# Design review: a minibinder against an alphaproteobacterial phosphotransferase

The target was a phosphotransferase from Alphaproteobacteria.

Target sequence: MAGLYIITGAMAAGKSTVARALVERYDRAAHVGGDAFLHMIARGRAVMGPVLDAEAVSQLRLRQDIAMDTVRRFVGAGFTTVYQDILIGEDLIRITHELSDLQPRVVVLNPTVEVLSRRDQQRSKTGYNEGFPASVLSKALQQLTPRDGLWLDTSQMTVEDTVDAIISAYGTG

Starting binder sequence: VIKILKELMKAKEKNFKSGNSSEILDELLDRIAEFKNGDDSGDEDKKLIKKEAKDLRDFIIIYAQDKQN

Co-folded model of the target and the binder:
Amino acid sequence: MAGLYIITGAMAAGKSTVARALVERYDRAAHVGGDAFLHMIARGRAVMGPVLDAEAVSQLRLRQDIAMDTVRRFVGAGFTTVYQDILIGEDLIRITHELSDLQPRVVVLNPTVEVLSRRDQQRSKTGYNEGFPASVLSKALQQLTPRDGLWLDTSQMTVEDTVDAIISAYGTG
Amino acid sequence: VIKILKELMKAKEKNFKSGNSSEILDELLDRIAEFKNGDDSGDEDKKLIKKEAKDLRDFIIIYAQDKQN
Repeated sequence: MAGLYIITGAMAAGKSTVARALVERYDRAAHVGGDAFLHMIARGRAVMGPVLDAEAVSQLRLRQDIAMDTVRRFVGAGFTTVYQDILIGEDLIRITHELSDLQPRVVVLNPTVEVLSRRDQQRSKTGYNEGFPASVLSKALQQLTPRDGLWLDTSQMTVEDTVDAIISAYGTG
Repeated sequence: VIKILKELMKAKEKNFKSGNSSEILDELLDRIAEFKNGDDSGDEDKKLIKKEAKDLRDFIIIYAQDKQN
């Protein structure tokens, strides 16, 4: 059975970059990025307001469900699959449980707040700001998410160091 | 416990997109952690705290995705 990796972490933690590098270590591999499904919503995308909107929650669940379906199709076809998304707390627990038959190899990229902030500022489209700083998302990840799986402080690691650590922890498969 | 969480959620609404939002979100996370690790309250209080934590998590994830995209 082809392997499954789940990579989570805060914005600017390097999830997508690590996922792309990880798939390159396998002859048959697929990268399933959660943002792809958000971008598929061409019209009617829920807008976040001051109050949590039921439609926004419903669309979040929809994107996660489609991602899991996509993951199952690639693994079933014999592709090592790397699912990358922002999965915090009960969302990570739920998804690992729903995909438990695929024995997901969970990775949490947890660089320091300073590294998260710097990497975000170096991007053409910044996500963090004064009202929503990296410290908030990093704290949410760390406080709400069980310490299961491989937690890596990648602040001093290259992308290749990070992929080596993932493969060393879980093996090739 | 629940009263404090409800007041912070209300303050979050009032300060949406302002600089004060970060402090309110930070305090919400602290209070949820305190309540989760604190005294074994009644089952009803635990259910409400779990619901507020879920709502805050969903808010944070959706807001982060909106900011990225």

Every structure and effect on binding here was computed, reflecting a model's assessment of the predicted interface, and none was measured.

## 1. Candidate R57I

R57I, in the binder's third helix, left predicted binding about the same. The arginine had formed a salt bridge with target D91 and rested against I88, G89 and E90, but it also sat near the target's positively charged R61. Isoleucine gave up both the attraction and the repulsion, keeping target I88 and reaching L144. These changes may have cancelled out, and the starting sequence remained the working design.

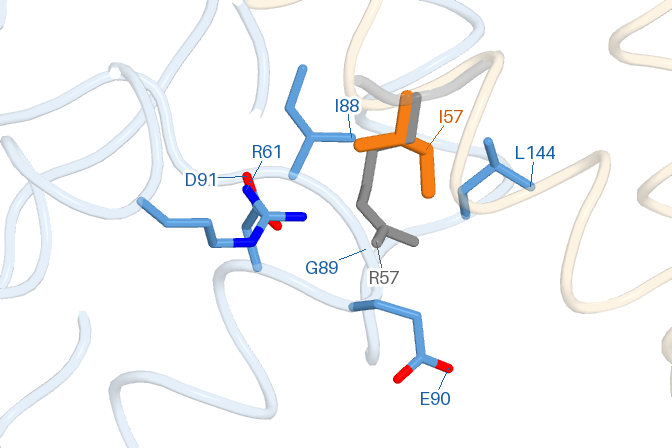
Binder mutation R57I, with the old side chain in gray, the new one in orange, and target R61, I88, D91 and L144 among the residues in blue. Each close-up shows one of several predicted models, with close polar atoms joined by dashes; the text counts only contacts that most of the models share.

## 2. Candidate K50Q

K50Q, earlier in the same helix, was predicted to be harmless but no help, and was not kept. Neither lysine nor glutamine made a lasting contact with the target, which probably explains why removing the charge mattered so little.

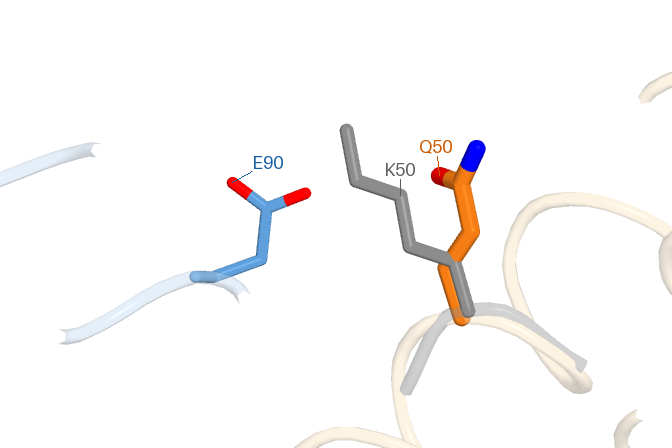
Binder mutation K50Q, shown with target E90.

## 3. Candidate D58N

D58N came out level with the working design in the prediction. This third-helix aspartate had faced mixed charges on the target, pairing with R61 while lying close to D91. Neutral asparagine shed both interactions, stayed against target L52 and added V57. Binder K54 and R57 also ceased to crowd target R61. Relief from repulsion plausibly offset the lost salt bridge, and the mutation was set aside.

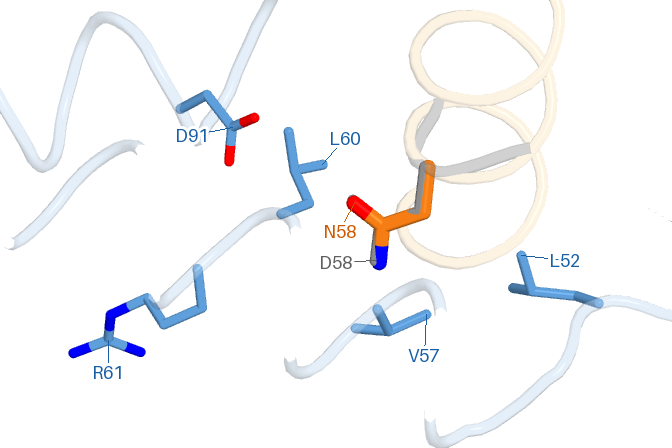
Binder mutation D58N, shown with target L52, V57, R61 and D91.

## 4. Candidate F16M

F16M, in the loop after the binder's first helix, brought no clear predicted change. The phenylalanine ring had lain across target M48, G49 and P50, whereas methionine reached only P50. Binder K17 took up contact with that proline as binder E13 lost it. The smaller footprint was tolerated, but the working design kept F16.

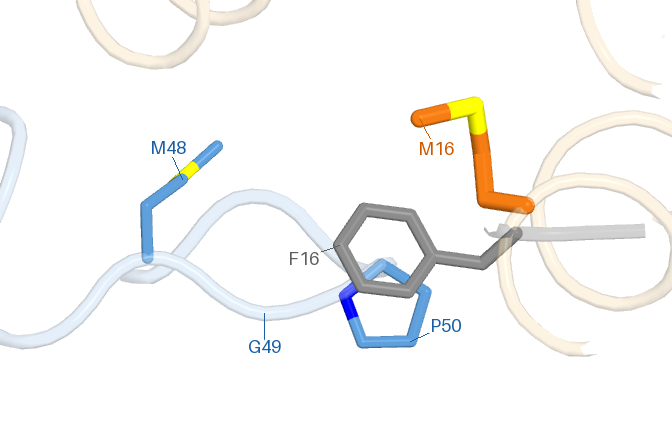
Binder mutation F16M, shown with target M48, G49 and P50.

## 5. Candidate Y63D

Y63D was predicted to bind worse and was dropped. From the third helix, tyrosine had engaged target M48 and F132, both of which the short aspartate only grazed. Binder A64 also lost target M11, although K67 gained F132. The likely cost was replacing a broad aromatic surface with a charge that these nonpolar neighbours could not satisfy.

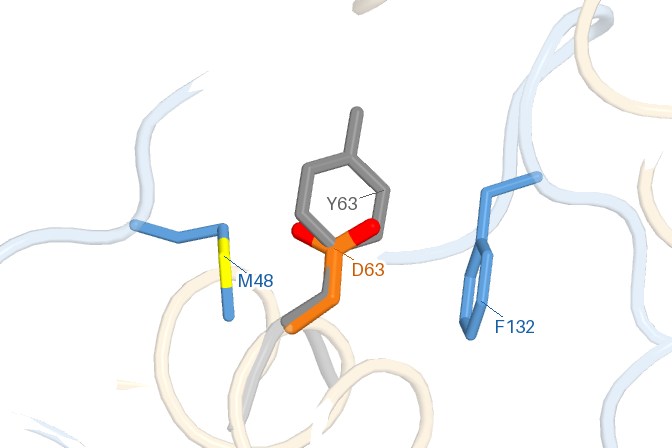
Binder mutation Y63D, shown with target M48 and F132.

## 6. Candidate F59H

F59H, also in the third helix, came out behind in the prediction. Phenylalanine had leaned on target M48; histidine kept that contact, added L52 and hydrogen-bonded to the backbone of G49. Elsewhere, the losses included the backbone hydrogen bond between binder S22 and target G131. A more polar ring may have suited this greasy site poorly despite its new bond, so F59 stayed.

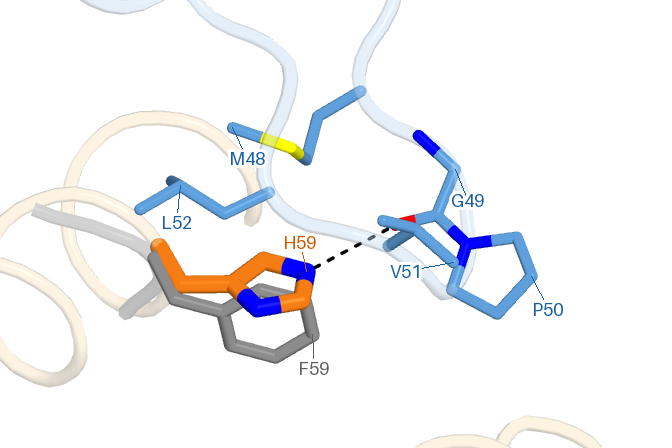
Binder mutation F59H, shown with the target stretch from M48 to L52.

## 7. Candidate R57K

R57K gave a predicted gain and entered the working design. Lysine preserved the salt bridge to target D91 and the contact with I88, and settled against D91 and L144 in place of G89 and E90. It remained near target R61, while binder D58 picked up target V57. Isoleucine had also reached L144 without benefit, so the advantage may have come from combining that nonpolar contact with the salt bridge.

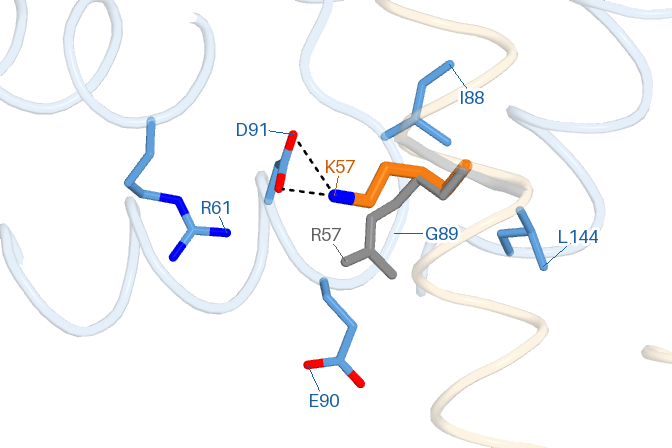
Binder mutation R57K, shown with target R61, I88, D91 and L144.

## 8. Candidate L25M

With L25M, in the second helix, predicted binding hardly moved. Leucine had touched target F132 and V136, while methionine held only V136, and binder K12 lost its hydrogen bond to the backbone of target P50. Either hydrophobic side chain seemed adequate here, and L25 was retained.

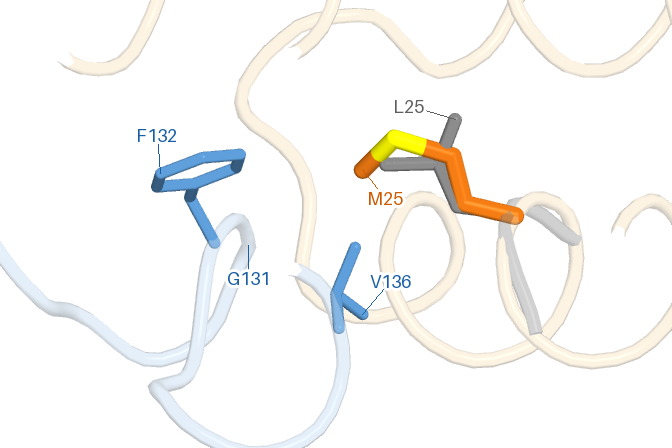
Binder mutation L25M, shown with target G131, F132 and V136.

## 9. Candidate E13L

E13L, in the first helix, was predicted to be harmful and was discarded. Glutamate had lain against target P50 and V51, but leucine merely brushed P50. Binder K12 also lost its hydrogen bond to that proline's backbone, and binder F16 came away from target M48 and G49. Although more hydrophobic, the new residue appeared to loosen the fit along this target loop.

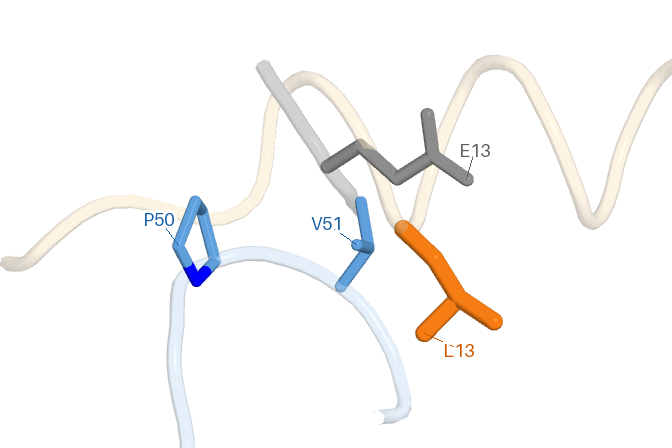
Binder mutation E13L, shown with target P50 and V51.

## 10. Candidate K54Q

K54Q made no appreciable difference in the prediction and was not carried forward. The third-helix lysine had sat near the like charge of target R61; glutamine removed that pairing and touched target E90. The repulsion was presumably too mild for its removal to matter.

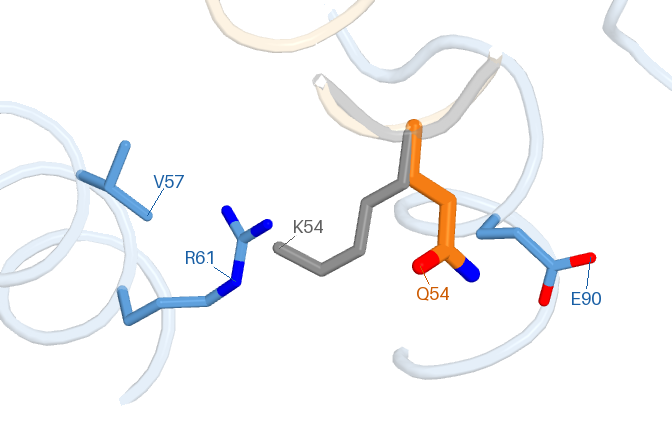
Binder mutation K54Q, shown with target V57, R61 and E90.

## 11. Candidate F59Y

The F59Y candidate was expected to be a weaker binder than the working design and was not adopted. Tyrosine maintained the contact with target M48 and added L52, but binder F16 lost M48 and binder S21 no longer nestled against target G131. The extra hydroxyl may have disturbed the surrounding fit in this version of the binder.

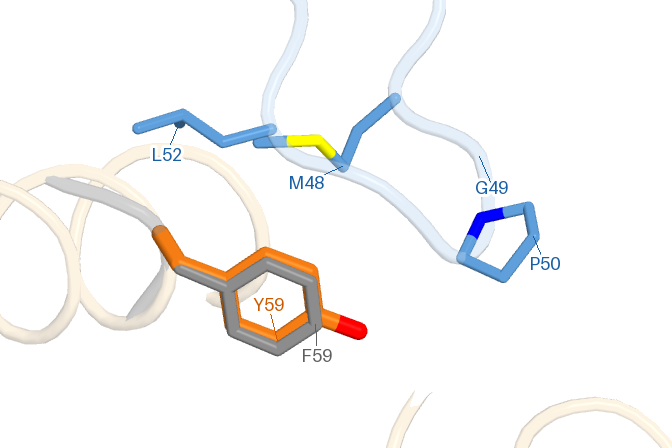
Binder mutation F59Y, shown with target M48, G49, P50 and L52.

## 12. Candidate F59I

F59I produced a large predicted loss, leaving the working design unchanged. Isoleucine touched target L52 as well as M48, while binder E13, F16 and S21 lost their packing against target V51, M48 and G131, respectively. These shifts resembled those with tyrosine and did not explain the size of the drop. A branched aliphatic side chain may have been a poor substitute for a flat ring beside methionine.

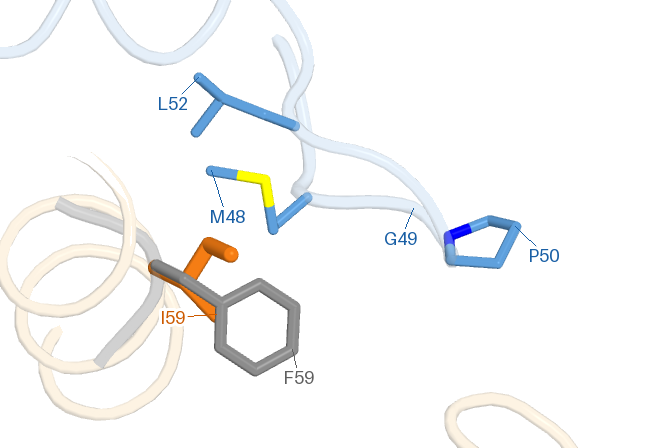
Binder mutation F59I, shown with target M48, G49, P50 and L52.

## 13. Candidate F16L

The prediction placed F16L behind the working design, so F16 stayed. Leucine held target P50 but let go of M48 and G49, and binder S21 lost its packing against target G131. Methionine had given up the same contacts without penalty, so their loss was not a full explanation. Leucine's less adaptable shape, or the presence of R57K, may have contributed.

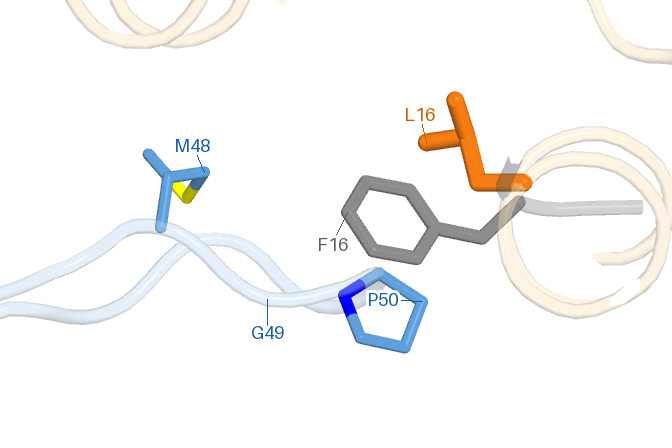
Binder mutation F16L, shown with target M48, G49 and P50.

## 14. Candidate S22G

S22G, near the start of the second helix, was predicted to bind better and joined R57K in the working design. Serine had hydrogen-bonded to the backbones of target E130 and G131 and rested against G131 and P133. Glycine kept only the backbone-to-backbone bond with G131.

Farther away, binder I60 gained target V136, and binder K54 and K57 were no longer close to target R61. Removing the side chain may have let the binder settle more comfortably overall, despite the local losses.

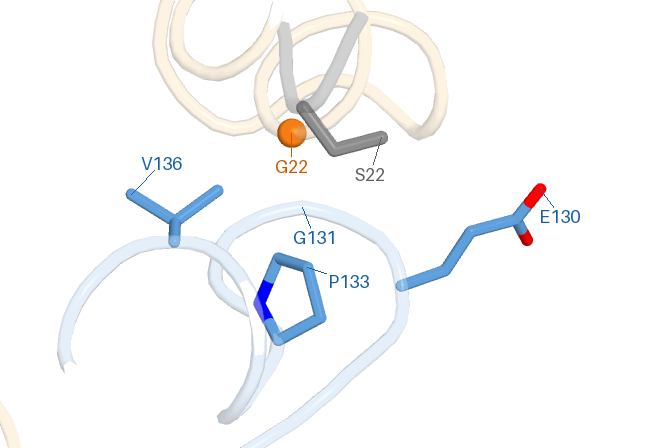
Binder mutation S22G, shown with target E130, G131, P133 and V136.

## 15. Candidate I60L

I60L, in the third helix, came out ahead in the prediction and was added to the working design. Isoleucine had contacted target F132, V136, L137 and A140; leucine retained only F132 and V136. Meanwhile, binder A64 gained target M11 and binder K54 gained target E90. Leucine's different branching and greater preference for helices may have improved how this helix was seated.

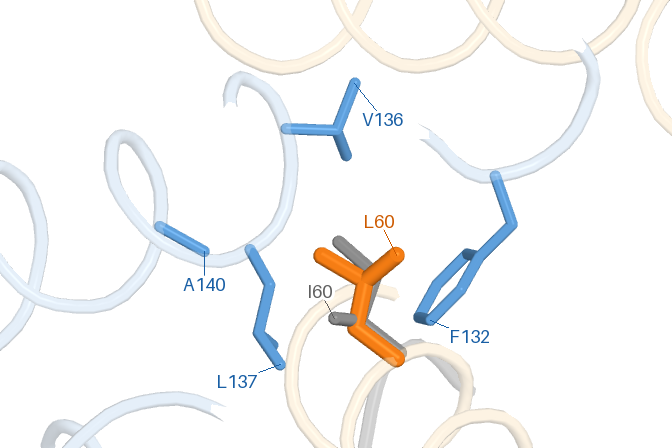
Binder mutation I60L, shown with target F132, V136, L137 and A140.

## 16. Candidate F59Y

F59Y, now tried with S22G and I60L in place, was predicted to be about neutral and was not kept. Tyrosine again added target L52 to the existing M48 contact. This time binder F16 and S21 held their contacts, and only binder K54's contact with target E90 disappeared. Tolerance of the hydroxyl therefore seemed to depend on the rest of the binder.

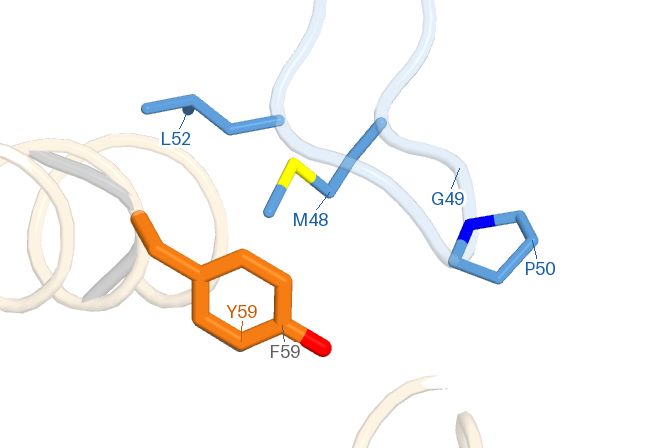
Binder mutation F59Y, shown with target M48, G49, P50 and L52.

## 17. Candidate S21P

S21P, at the start of the second helix, led to a predicted loss and was rejected. Proline still touched target G131 but lacked serine's hydrogen bond to its backbone, and binder D66 lost target M48. Proline has neither a hydroxyl nor a backbone amide hydrogen to donate, making the missing bond a plausible cause.

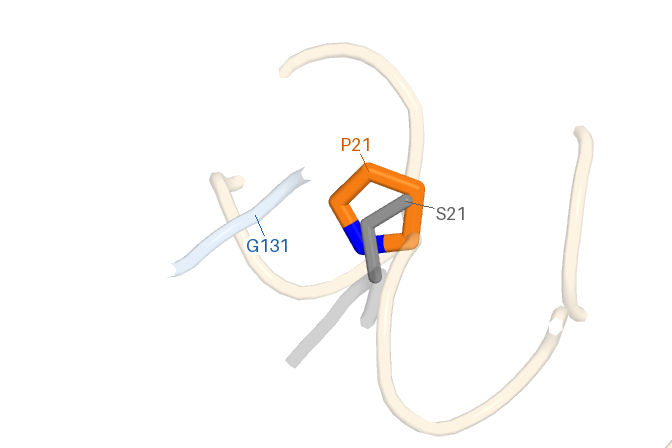
Binder mutation S21P, shown with target G131.

## The final design and what the target wants

The best design overall was S22G/R57K/I60L. It was predicted to bind far better than the starting sequence, and its interface was modelled with confidence.

Final binder sequence: VIKILKELMKAKEKNFKSGNSGEILDELLDRIAEFKNGDDSGDEDKKLIKKEAKDLKDFLIIYAQDKQN

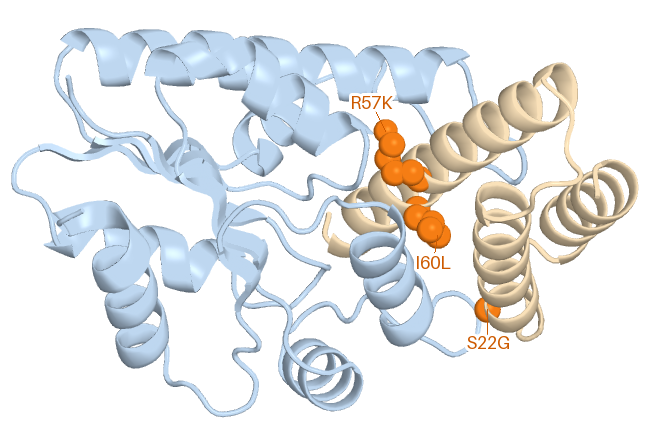
The final complex, with the target in pale blue, the binder in pale orange and the side chains that differ from the start as orange spheres.

The predictions favored a hydrophobic face on the binder's third helix: phenylalanine at 59 against target M48, leucine at 60 against F132 and V136, and tyrosine at 63 spanning M48 and F132. Binder I61 and I62 extended this face toward target L60, though neither was varied. At position 57, lysine did best, pairing with target D91 while touching I88 and L144.

Along the target's loops, the predictions favored binder E13 and F16 beside the M48 to V51 stretch, and a hydrogen-bonding serine at 21 followed by glycine beside G131. Untested polar contacts included salt bridges from binder D26 and D30 to target K139, and hydrogen bonds from binder Q65 to target R63 and D85.

The predictions disfavored aspartate at binder position 63, leucine at 13 or 16, proline at 21, and histidine or especially isoleucine at 59, where tyrosine was at best neutral. Simply neutralizing a charge at 50, 54, 57 or 58 brought no predicted benefit. Extra local contacts were an unreliable guide, so a mutation was best judged by its modelled effect across the whole interface.